A binder for this site on the DUF3343 domain-containing protein from Fusobacterium has to handle two kinds of chemistry at once. Hydrophobic strand residues lie among lysines, glutamates and an arginine, so covering the greasy surface also means finding partners for the charges beside it.

Target sequence: MVLEERFLVVSAESTHLVIKVEKTLQGENIECRIIPLPTEISANCGLAIKLDENYLEKVKEIIEKENLEVKISLVEKKGFKKNIINL

Starting antibody Fv: VH: EVQLVQSGAEVKKPGSSVKVSCKASGYTFSNYFISWVRQAPGQGLEWMGEIILFIGFAYYAQKFQGRVTITADESTSTAYMELSSLRSEDTAVYYCARGGGYSYDGFQYWGQGTLVTVSS VL: NFMLTQPHSVSESPGKTVTISCTRSSGSVGGYFVQWYQQRPGSAPTTVIYRNDQRPSGVPDRFSGSIDSSSNSASLTISGLKTEDEADYYCQSDDSFNLVAVFGGGTKLTVL

Backbone model:
Amino acid sequence: MVLEERFLVVSAESTHLVIKVEKTLQGENIECRIIPLPTEISANCGLAIKLDENYLEKVKEIIEKENLEVKISLVEKKGFKKNIINL
Amino acid sequence: EVQLVQSGAEVKKPGSSVKVSCKASGYTFSNYFISWVRQAPGQGLEWMGEIILFIGFAYYAQKFQGRVTITADESTSTAYMELSSLRSEDTAVYYCARGGGYSYDGFQYWGQGTLVTVSS
Amino acid sequence: NFMLTQPHSVSESPGKTVTISCTRSSGSVGGYFVQWYQQRPGSAPTTVIYRNDQRPSGVPDRFSGSIDSSSNSASLTISGLKTEDEADYYCQSDDSFNLVAVFGGGTKLTVL
């Protein structure tokens, strides 16, 4: 059986925006943490936020409400193969 | 049941390197992070670095930058820590510990520890 | 980076209550979760508190954690002390800016 893992990555063009997004999401009781930006994702900042895919709709709502300029990606791993899906 | 099982004790000479293994079981290896923490005799816990298994990226405490390398082999669910240019001050018990994949939960599961003795 | 400062040792009698402090040197203590670990001689650390005040399964409710923003510190409180509580205790927290985890210096608890 091939092991599958899926999670969201939120990235931004600056470190201060990544930190602001982390704090905003945590303030809404969304479990998340900062990770180094996966090399497959293009951004000017080397940090990103990892969170469970089940938060996708809530995260979209918060980003729109707070007018945060971020990119949401779905990272999918099947065995040793990674796919990045821009949302 | 989550388990982290480490390789056995080692005795090393100054200037050499050591590589300690940490085999994980009871969970999906790539979903979490693995940290390495050491404890010199009579001293406290000292975080050395962490690997994010999914992306294969490791990062380290500044004190160890340049001497420590943390890697993983997903096919065997095993993480490794290699410390080079050993000195007597590196004599310590080395632990692997599982970090949270989605939150700053600290380290809920620890390996049994590996004593590394550096002596001439 | 930041530091977490703990008292070097504390002691108290069986049945009494002890509190171990953990003061964060920079940044708000409320900004990241604080964990507490118990370590007996010859053993790996085990978690007694995570996320500031949560107990893992199997940890007695006489262990509790708290945060005090005014002193920028966390506390581990152990009530109804037992001789088996004699151990080293470490706090731990994070700094996401610098991608580091930090342990306090540790506190030796003696139960007299």

Numbering is sequential along each chain and follows no antibody scheme. Binder residues are marked heavy or light, and all others belong to the target. Every structure and binding effect here is computed rather than measured, and may be mistaken.

In the starting model, CDR-H2 covers target F7, I35 and P36, while CDR-H3 hydrogen-bonds along target C32, R33 and I34. The light chain meets the target helix carrying I19, E22 and K23, and also reaches E31 and L47.

## Round 1: heavy S103W

Heavy S103W is predicted to make binding far weaker. The serine, in CDR-H3, only grazes target E31, C32 and R33. The variant cannot be placed reliably, but a plausible reading is that an indole needs more room than the loop has here.

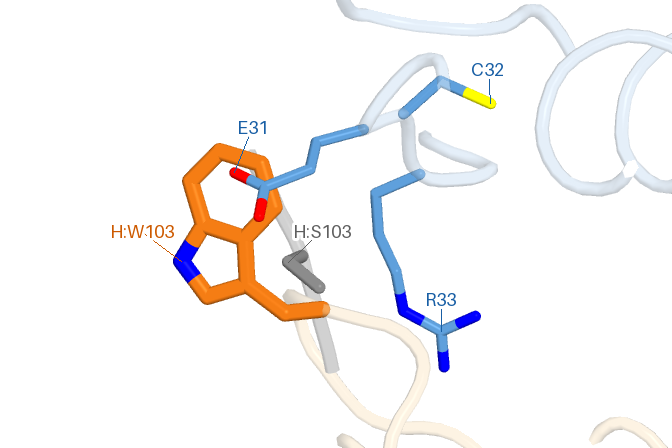
Heavy S103W beside target E31, C32 and R33, with the old side chain gray, the new one orange and target residues blue. Here and below, any dashes link polar atoms that lie close in one sampled model; the description keeps to bonds found in a majority of the models.

## Round 2: heavy Y102Q

With heavy Y102Q, the binder is expected to bind far more weakly than the best design so far. This CDR-H3 tyrosine rests against target F7, K50, L51 and D52, and pairs backbone to backbone with C32. No dependable structure emerges for glutamine, which probably cannot replace the ring's broad packing surface.

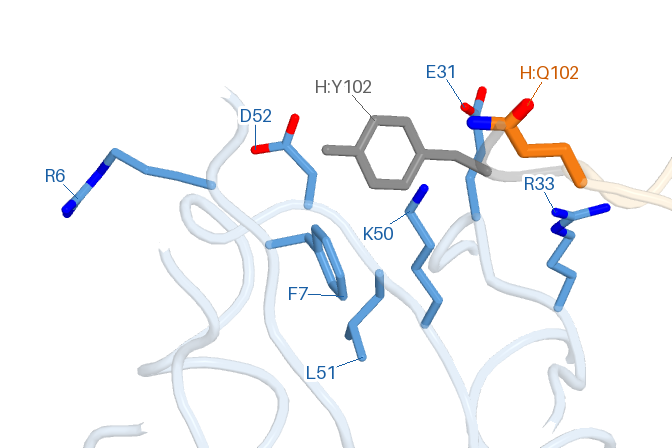
Heavy Y102Q among target F7, K50, L51 and D52.

## Round 3: heavy F33E and S103W

For heavy F33E with heavy S103W, the predicted binding outlook is strongly negative. Heavy F33 in CDR-H1 normally lies against target R33 and I35, and the new contacts are uncertain. Since the tryptophan alone already fares badly, the glutamate's effect cannot be read.

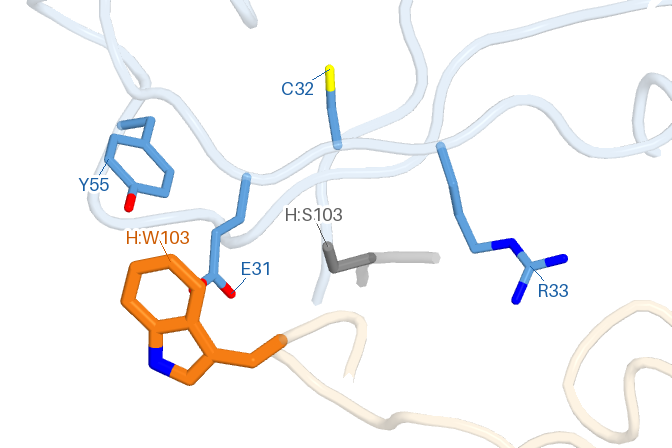
Heavy S103W overlaid on the earlier pose, near target E31, C32, R33 and Y55.

## Round 4: heavy G100N and light F97K

Heavy G100N and light F97K together make predicted binding much weaker. The CDR-H3 glycine hydrogen-bonds through its backbone to target R33, and the CDR-L3 phenylalanine covers target I19. Putting a charge against that isoleucine could be costly, but there is no trustworthy pose and neither edit is tested alone.

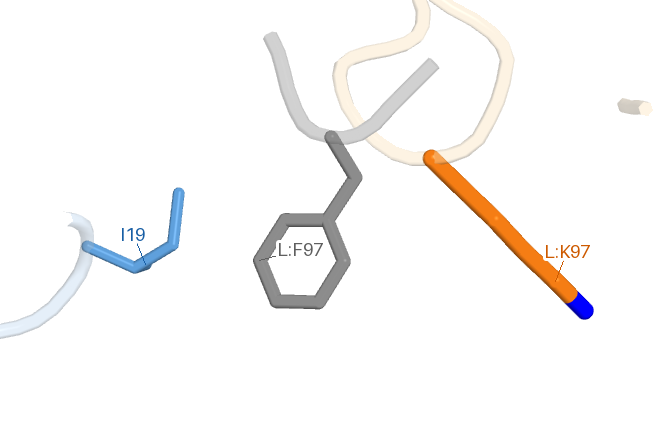
Light F97K overlaid on the earlier pose, beside target I19.

## Round 5: heavy G101L

This round evaluates heavy G101L, which is modelled to bind much more weakly than the best design so far. The glycine's backbone, in CDR-H3, hydrogen-bonds to target K50. Leucine's placement is unresolved, though its branched hydrocarbon may crowd the lysine while offering the charge no partner.

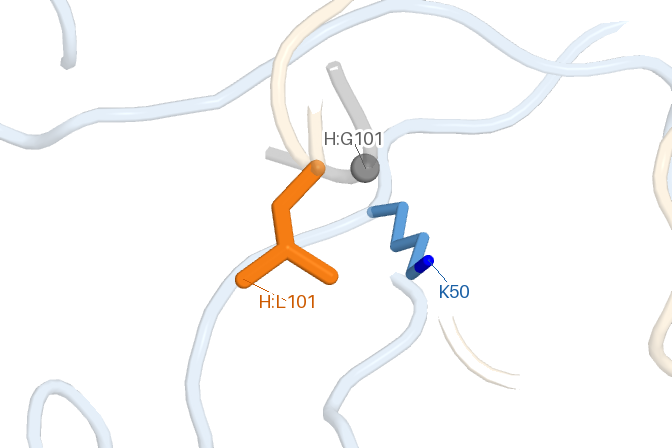
Heavy G101L overlaid on the earlier pose, beside target K50.

## Round 6: heavy S103R

The computed binding outlook for heavy S103R is strongly negative. Arginine could in principle pair with target E31, which the serine brushes, but target R33 is also close. No reliable pose settles the matter, although the similar result with tryptophan points to size as the shared problem.

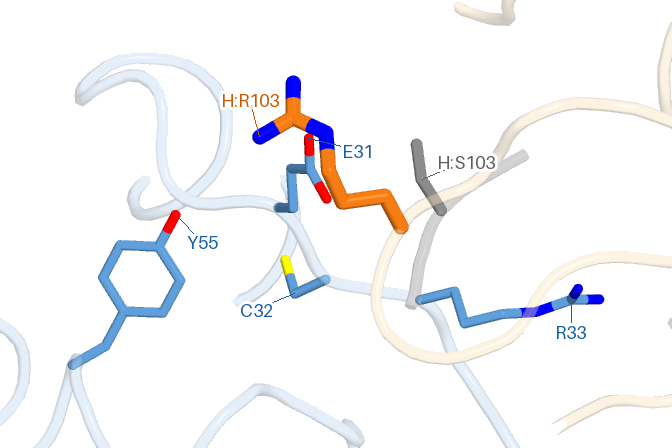
Heavy S103R overlaid on the earlier pose, near target E31, C32, R33 and Y55.

## Round 7: light R51K

Light R51K is predicted to weaken binding. The CDR-L2 arginine forms a salt bridge with target E31. Lysine keeps the charge, so the longer reach or forked hydrogen bonding of arginine may matter, though the variant's own contacts are uncertain.

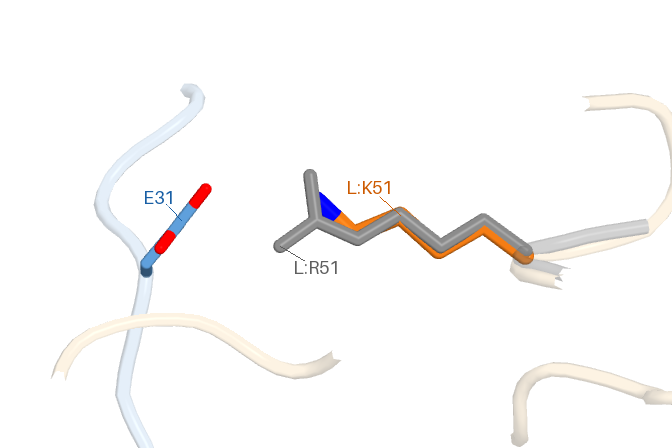
Light R51K overlaid on the earlier pose, beside target E31.

## Round 8: light L99Y

Carrying light L99Y, the binder is expected to bind far more weakly than the best design so far. The CDR-L3 leucine nestles against target P36 and L47. Tyrosine yields no dependable pose, and its long, rigid ring presumably fits this hydrophobic spot poorly.

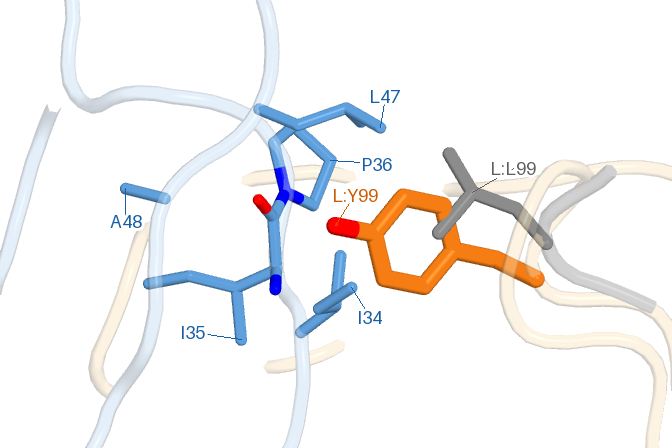
Light L99Y overlaid on the earlier pose, near target I34, P36 and L47.

## Round 9: heavy F54I and Y102L

Heavy F54I with heavy Y102L has a strongly negative predicted outlook. Heavy F54 in CDR-H2 contacts target E5, F7, V75, K77 and K82, so the pair removes two rings that meet F7. Branched side chains may cover less of this surface, but the pose is uncertain and the loss cannot be divided between them.

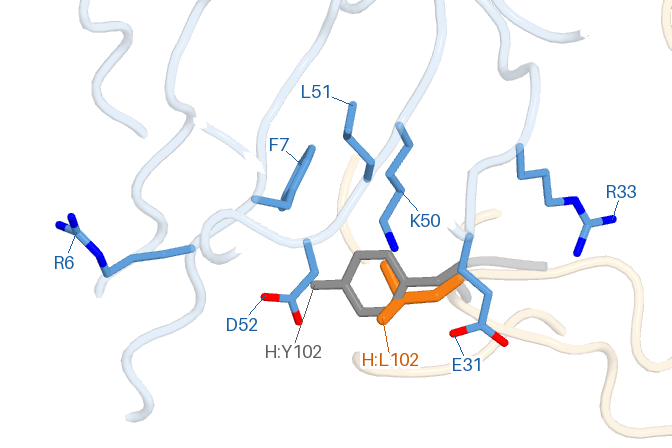
Heavy Y102L among target F7, K50, L51 and D52.

## Round 10: heavy F54V and light F97W

Heavy F54V and light F97W make modelled binding far weaker. One shrinks the side chain lying on target F7 and V75, and the other enlarges the ring on target I19. A gap, crowding or both could be responsible, and no reliable structure distinguishes them.

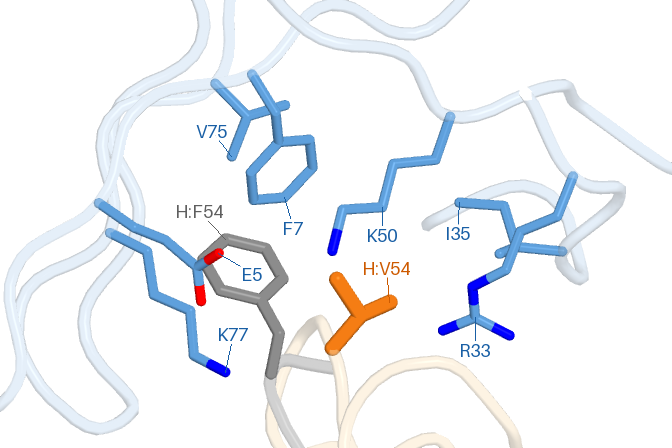
Heavy F54V near target E5, F7, V75 and K77.

## Round 11: heavy L53E and Y102E

This round evaluates heavy L53E with heavy Y102E, and predicted binding falls far below that of the best design so far. The CDR-H2 leucine only skims target K77, whereas the tyrosine packs broadly around target K50. The glutamates cannot be placed with confidence, but nearby lysines apparently do not compensate for the lost packing.

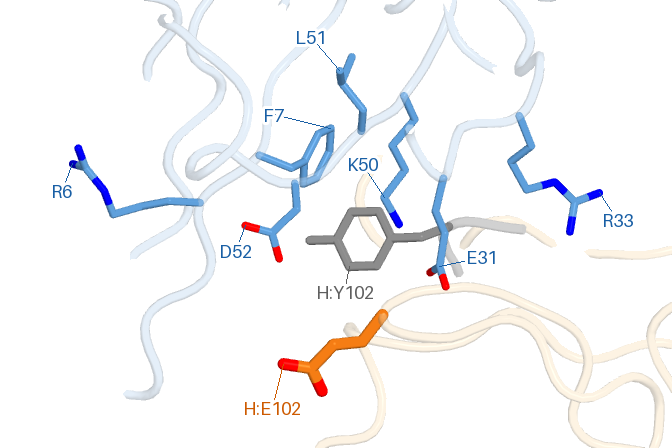
Heavy Y102E overlaid on the earlier pose, among target F7, K50, L51 and D52.

## Round 12: heavy G101S

For heavy G101S, the predicted binding outlook is positive. Serine keeps the backbone hydrogen bond to target K50 and adds another through its side chain. Set against the leucine result, this suggests room for a small polar group that can partner the lysine. The edit is carried forward.

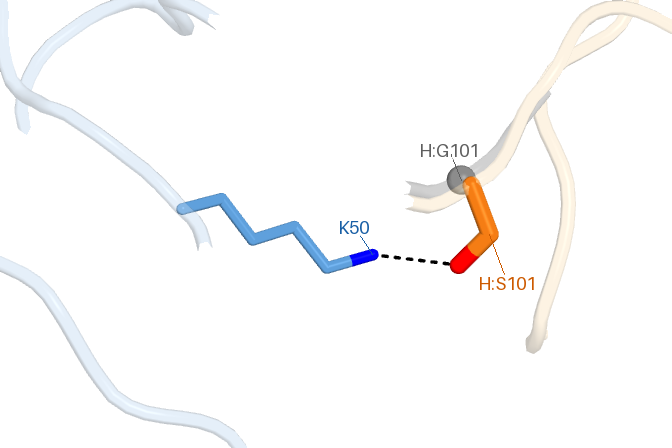
Heavy G101S beside target K50.

## Round 13: heavy S30K

Heavy S30K is predicted to make binding weaker. The CDR-H1 serine hydrogen-bonds to target E5, while lysine merely brushes L3 and E5 and forms no salt bridge. Heavy F54 also loses its contact with target K82. A short, well-placed donor seems worth more here than an opposite charge, and serine stays.

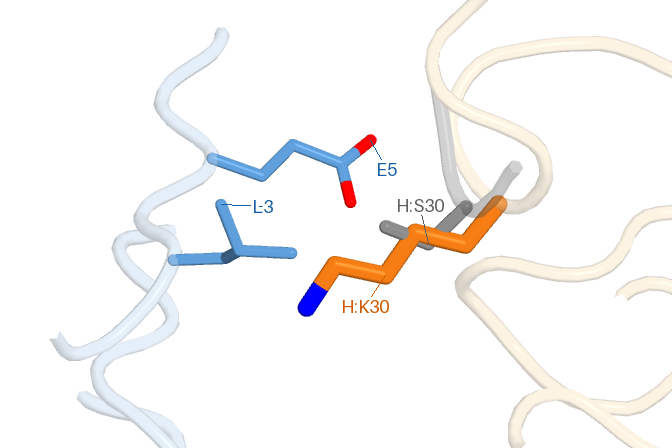
Heavy S30K near target L3 and E5.

## Round 14: heavy F54M

With heavy F54M, the binder is expected to bind about as strongly as the best design so far. Methionine keeps contact with target E5, F7 and K77 but gives up V75 and K82, and heavy G100 loses its backbone bond to target R33. A flexible hydrophobic chain may preserve the packing that matters most. Phenylalanine is retained.

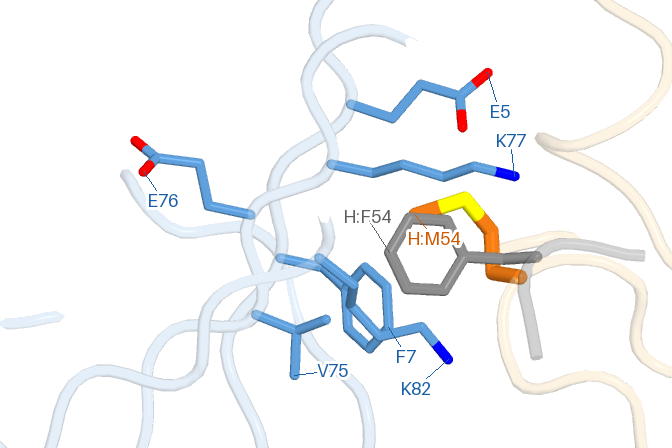
Heavy F54M among target E5, F7, V75, K77 and K82.

## Round 15: heavy T28I and S103G

The computed outlook for heavy T28I with heavy S103G is negative. In CDR-H1, isoleucine loses the threonine's faint contact with target L3 and E5, while in CDR-H3 glycine no longer reaches target E31. Heavy D105 now sits near the like-charged E31, and the heavy G100 bond to target R33 disappears. A looser CDR-H3 could explain this, but neither edit is isolated, and neither is kept.

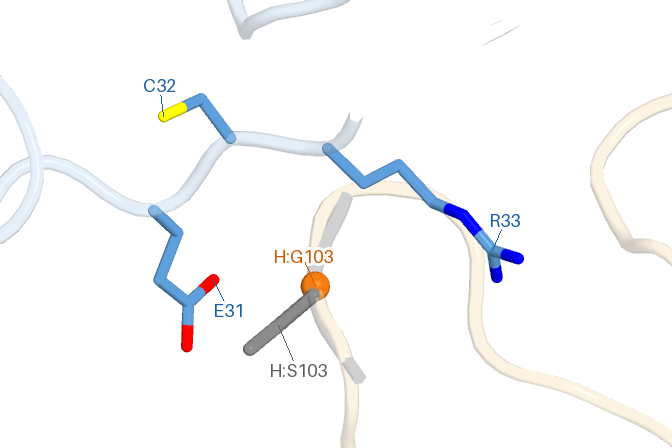
Heavy S103G beside target E31, C32 and R33.

## Round 16: light S96H

Light S96H makes predicted binding stronger. In the best design so far, this CDR-L3 serine hydrogen-bonds to target E22 and touches I34. Histidine keeps the bond and also lies against E22, while light L99 takes up the I34 contact. That fuller coverage appears to outweigh heavy F54 losing contact with target K82. The edit is carried forward.

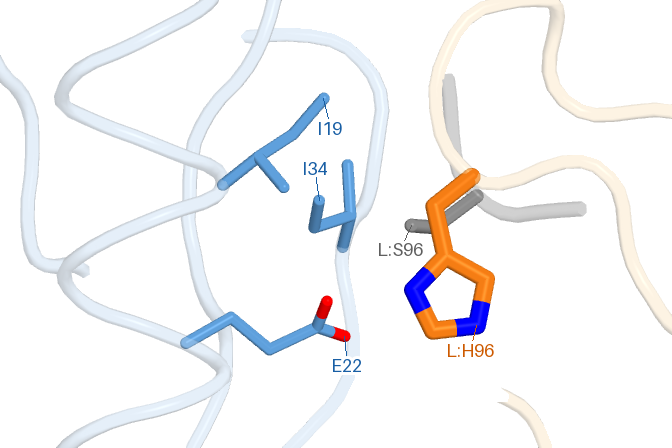
Light S96H near target I19, E22 and I34.

## Round 17: heavy I55F and G100N

This round evaluates heavy I55F with heavy G100N, which is modelled to bind more strongly than the best design so far. The CDR-H2 isoleucine by now only grazes target F7 and K82, whereas phenylalanine settles against F7, L37, P38 and I41. Asparagine keeps the backbone bond to target R33.

Elsewhere, heavy F54 gains packing and a backbone bond with target K82, and heavy T28 meets target L3. Lost are the heavy E50 salt bridge to R33, the heavy I52 contact with I35 and the heavy S101 backbone bond to K50. Filling the hydrophobic patch is a plausible cause, but the credit belongs to the pair, and both are carried forward. Tolerance of asparagine here casts suspicion on light F97K in round 4, although the backgrounds differ.

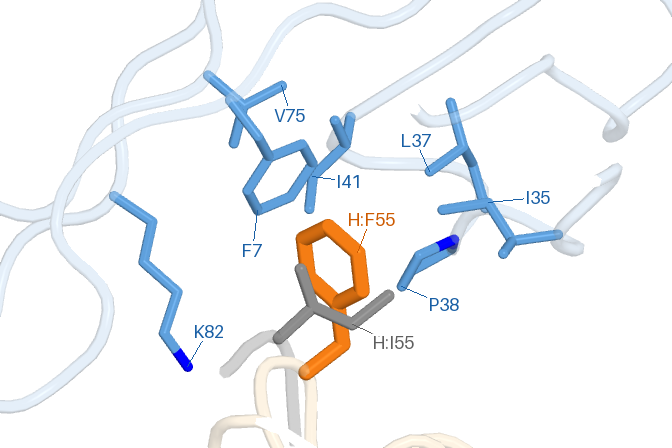
Heavy I55F among target F7, L37, P38 and I41.

## Round 18: light H96N

Light H96N has a negative predicted binding outlook. Asparagine still hydrogen-bonds to target E22 but, like the original serine, leans on I34 instead of packing against the glutamate. Light Y32 loses its packing with target K23, and heavy E74 comes near the like-charged target E5. The ring seems to supply more than a hydrogen bond, so histidine stays.

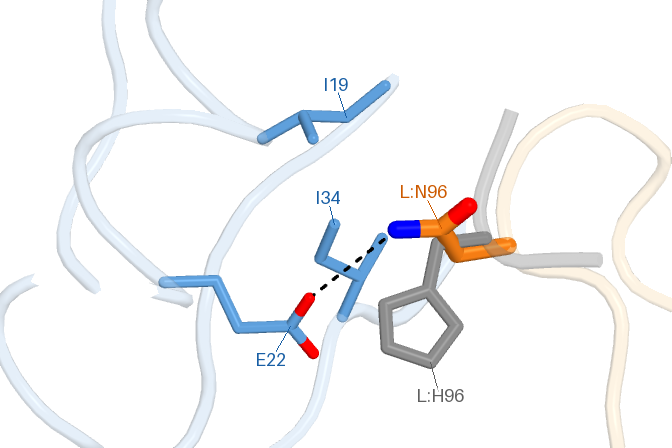
Light H96N near target I19, E22 and I34.

## The best design and what the target favors

The best design overall comes from round 17 and carries heavy I55F, G100N and G101S with light S96H. It is predicted to bind far more strongly than the start, with moderate confidence in the modelled interface.

Final sequence: VH: EVQLVQSGAEVKKPGSSVKVSCKASGYTFSNYFISWVRQAPGQGLEWMGEIILFFGFAYYAQKFQGRVTITADESTSTAYMELSSLRSEDTAVYYCARGNSYSYDGFQYWGQGTLVTVSS VL: NFMLTQPHSVSESPGKTVTISCTRSSGSVGGYFVQWYQQRPGSAPTTVIYRNDQRPSGVPDRFSGSIDSSSNSASLTISGLKTEDEADYYCQSDDHFNLVAVFGGGTKLTVL

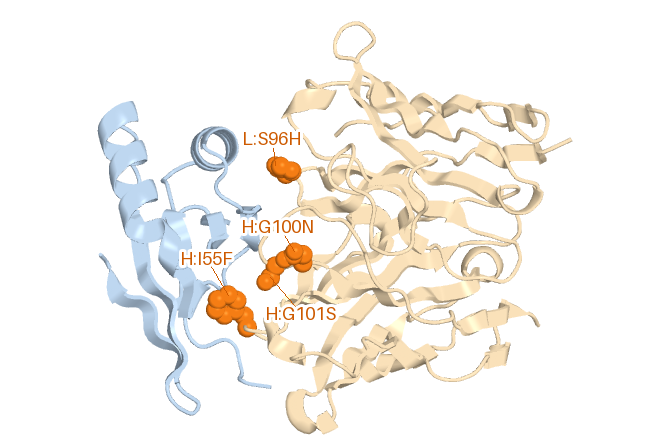
The whole final complex, with the target pale blue, the binder pale orange and side chains that differ from the start as orange spheres.

The predictions favor broad hydrophobic cover around target F7, supplied by heavy Y102, F54 and F55. Every variant that replaces heavy Y102 fares far worse, while methionine can stand in at heavy 54. Heavy F33 and Y104 lie against target R33, light F97 covers T15 and I19, and heavy I52, F57 and Y59 join light L99 around P36.

At the target's charges, the predictions favor partners of a particular shape: serine at heavy 101 for K50, histidine at light 96 for E22, and arginine at light 51 for E31. Serine is also the preferred residue of those tried at heavy 30 and 103. Heavy D105 remains close to target E31, a possible repulsion that no edit tests directly.

The predictions argue against bulky side chains at heavy 101 and 103, against tyrosine at light 99, and against adding a charge merely because its opposite lies nearby.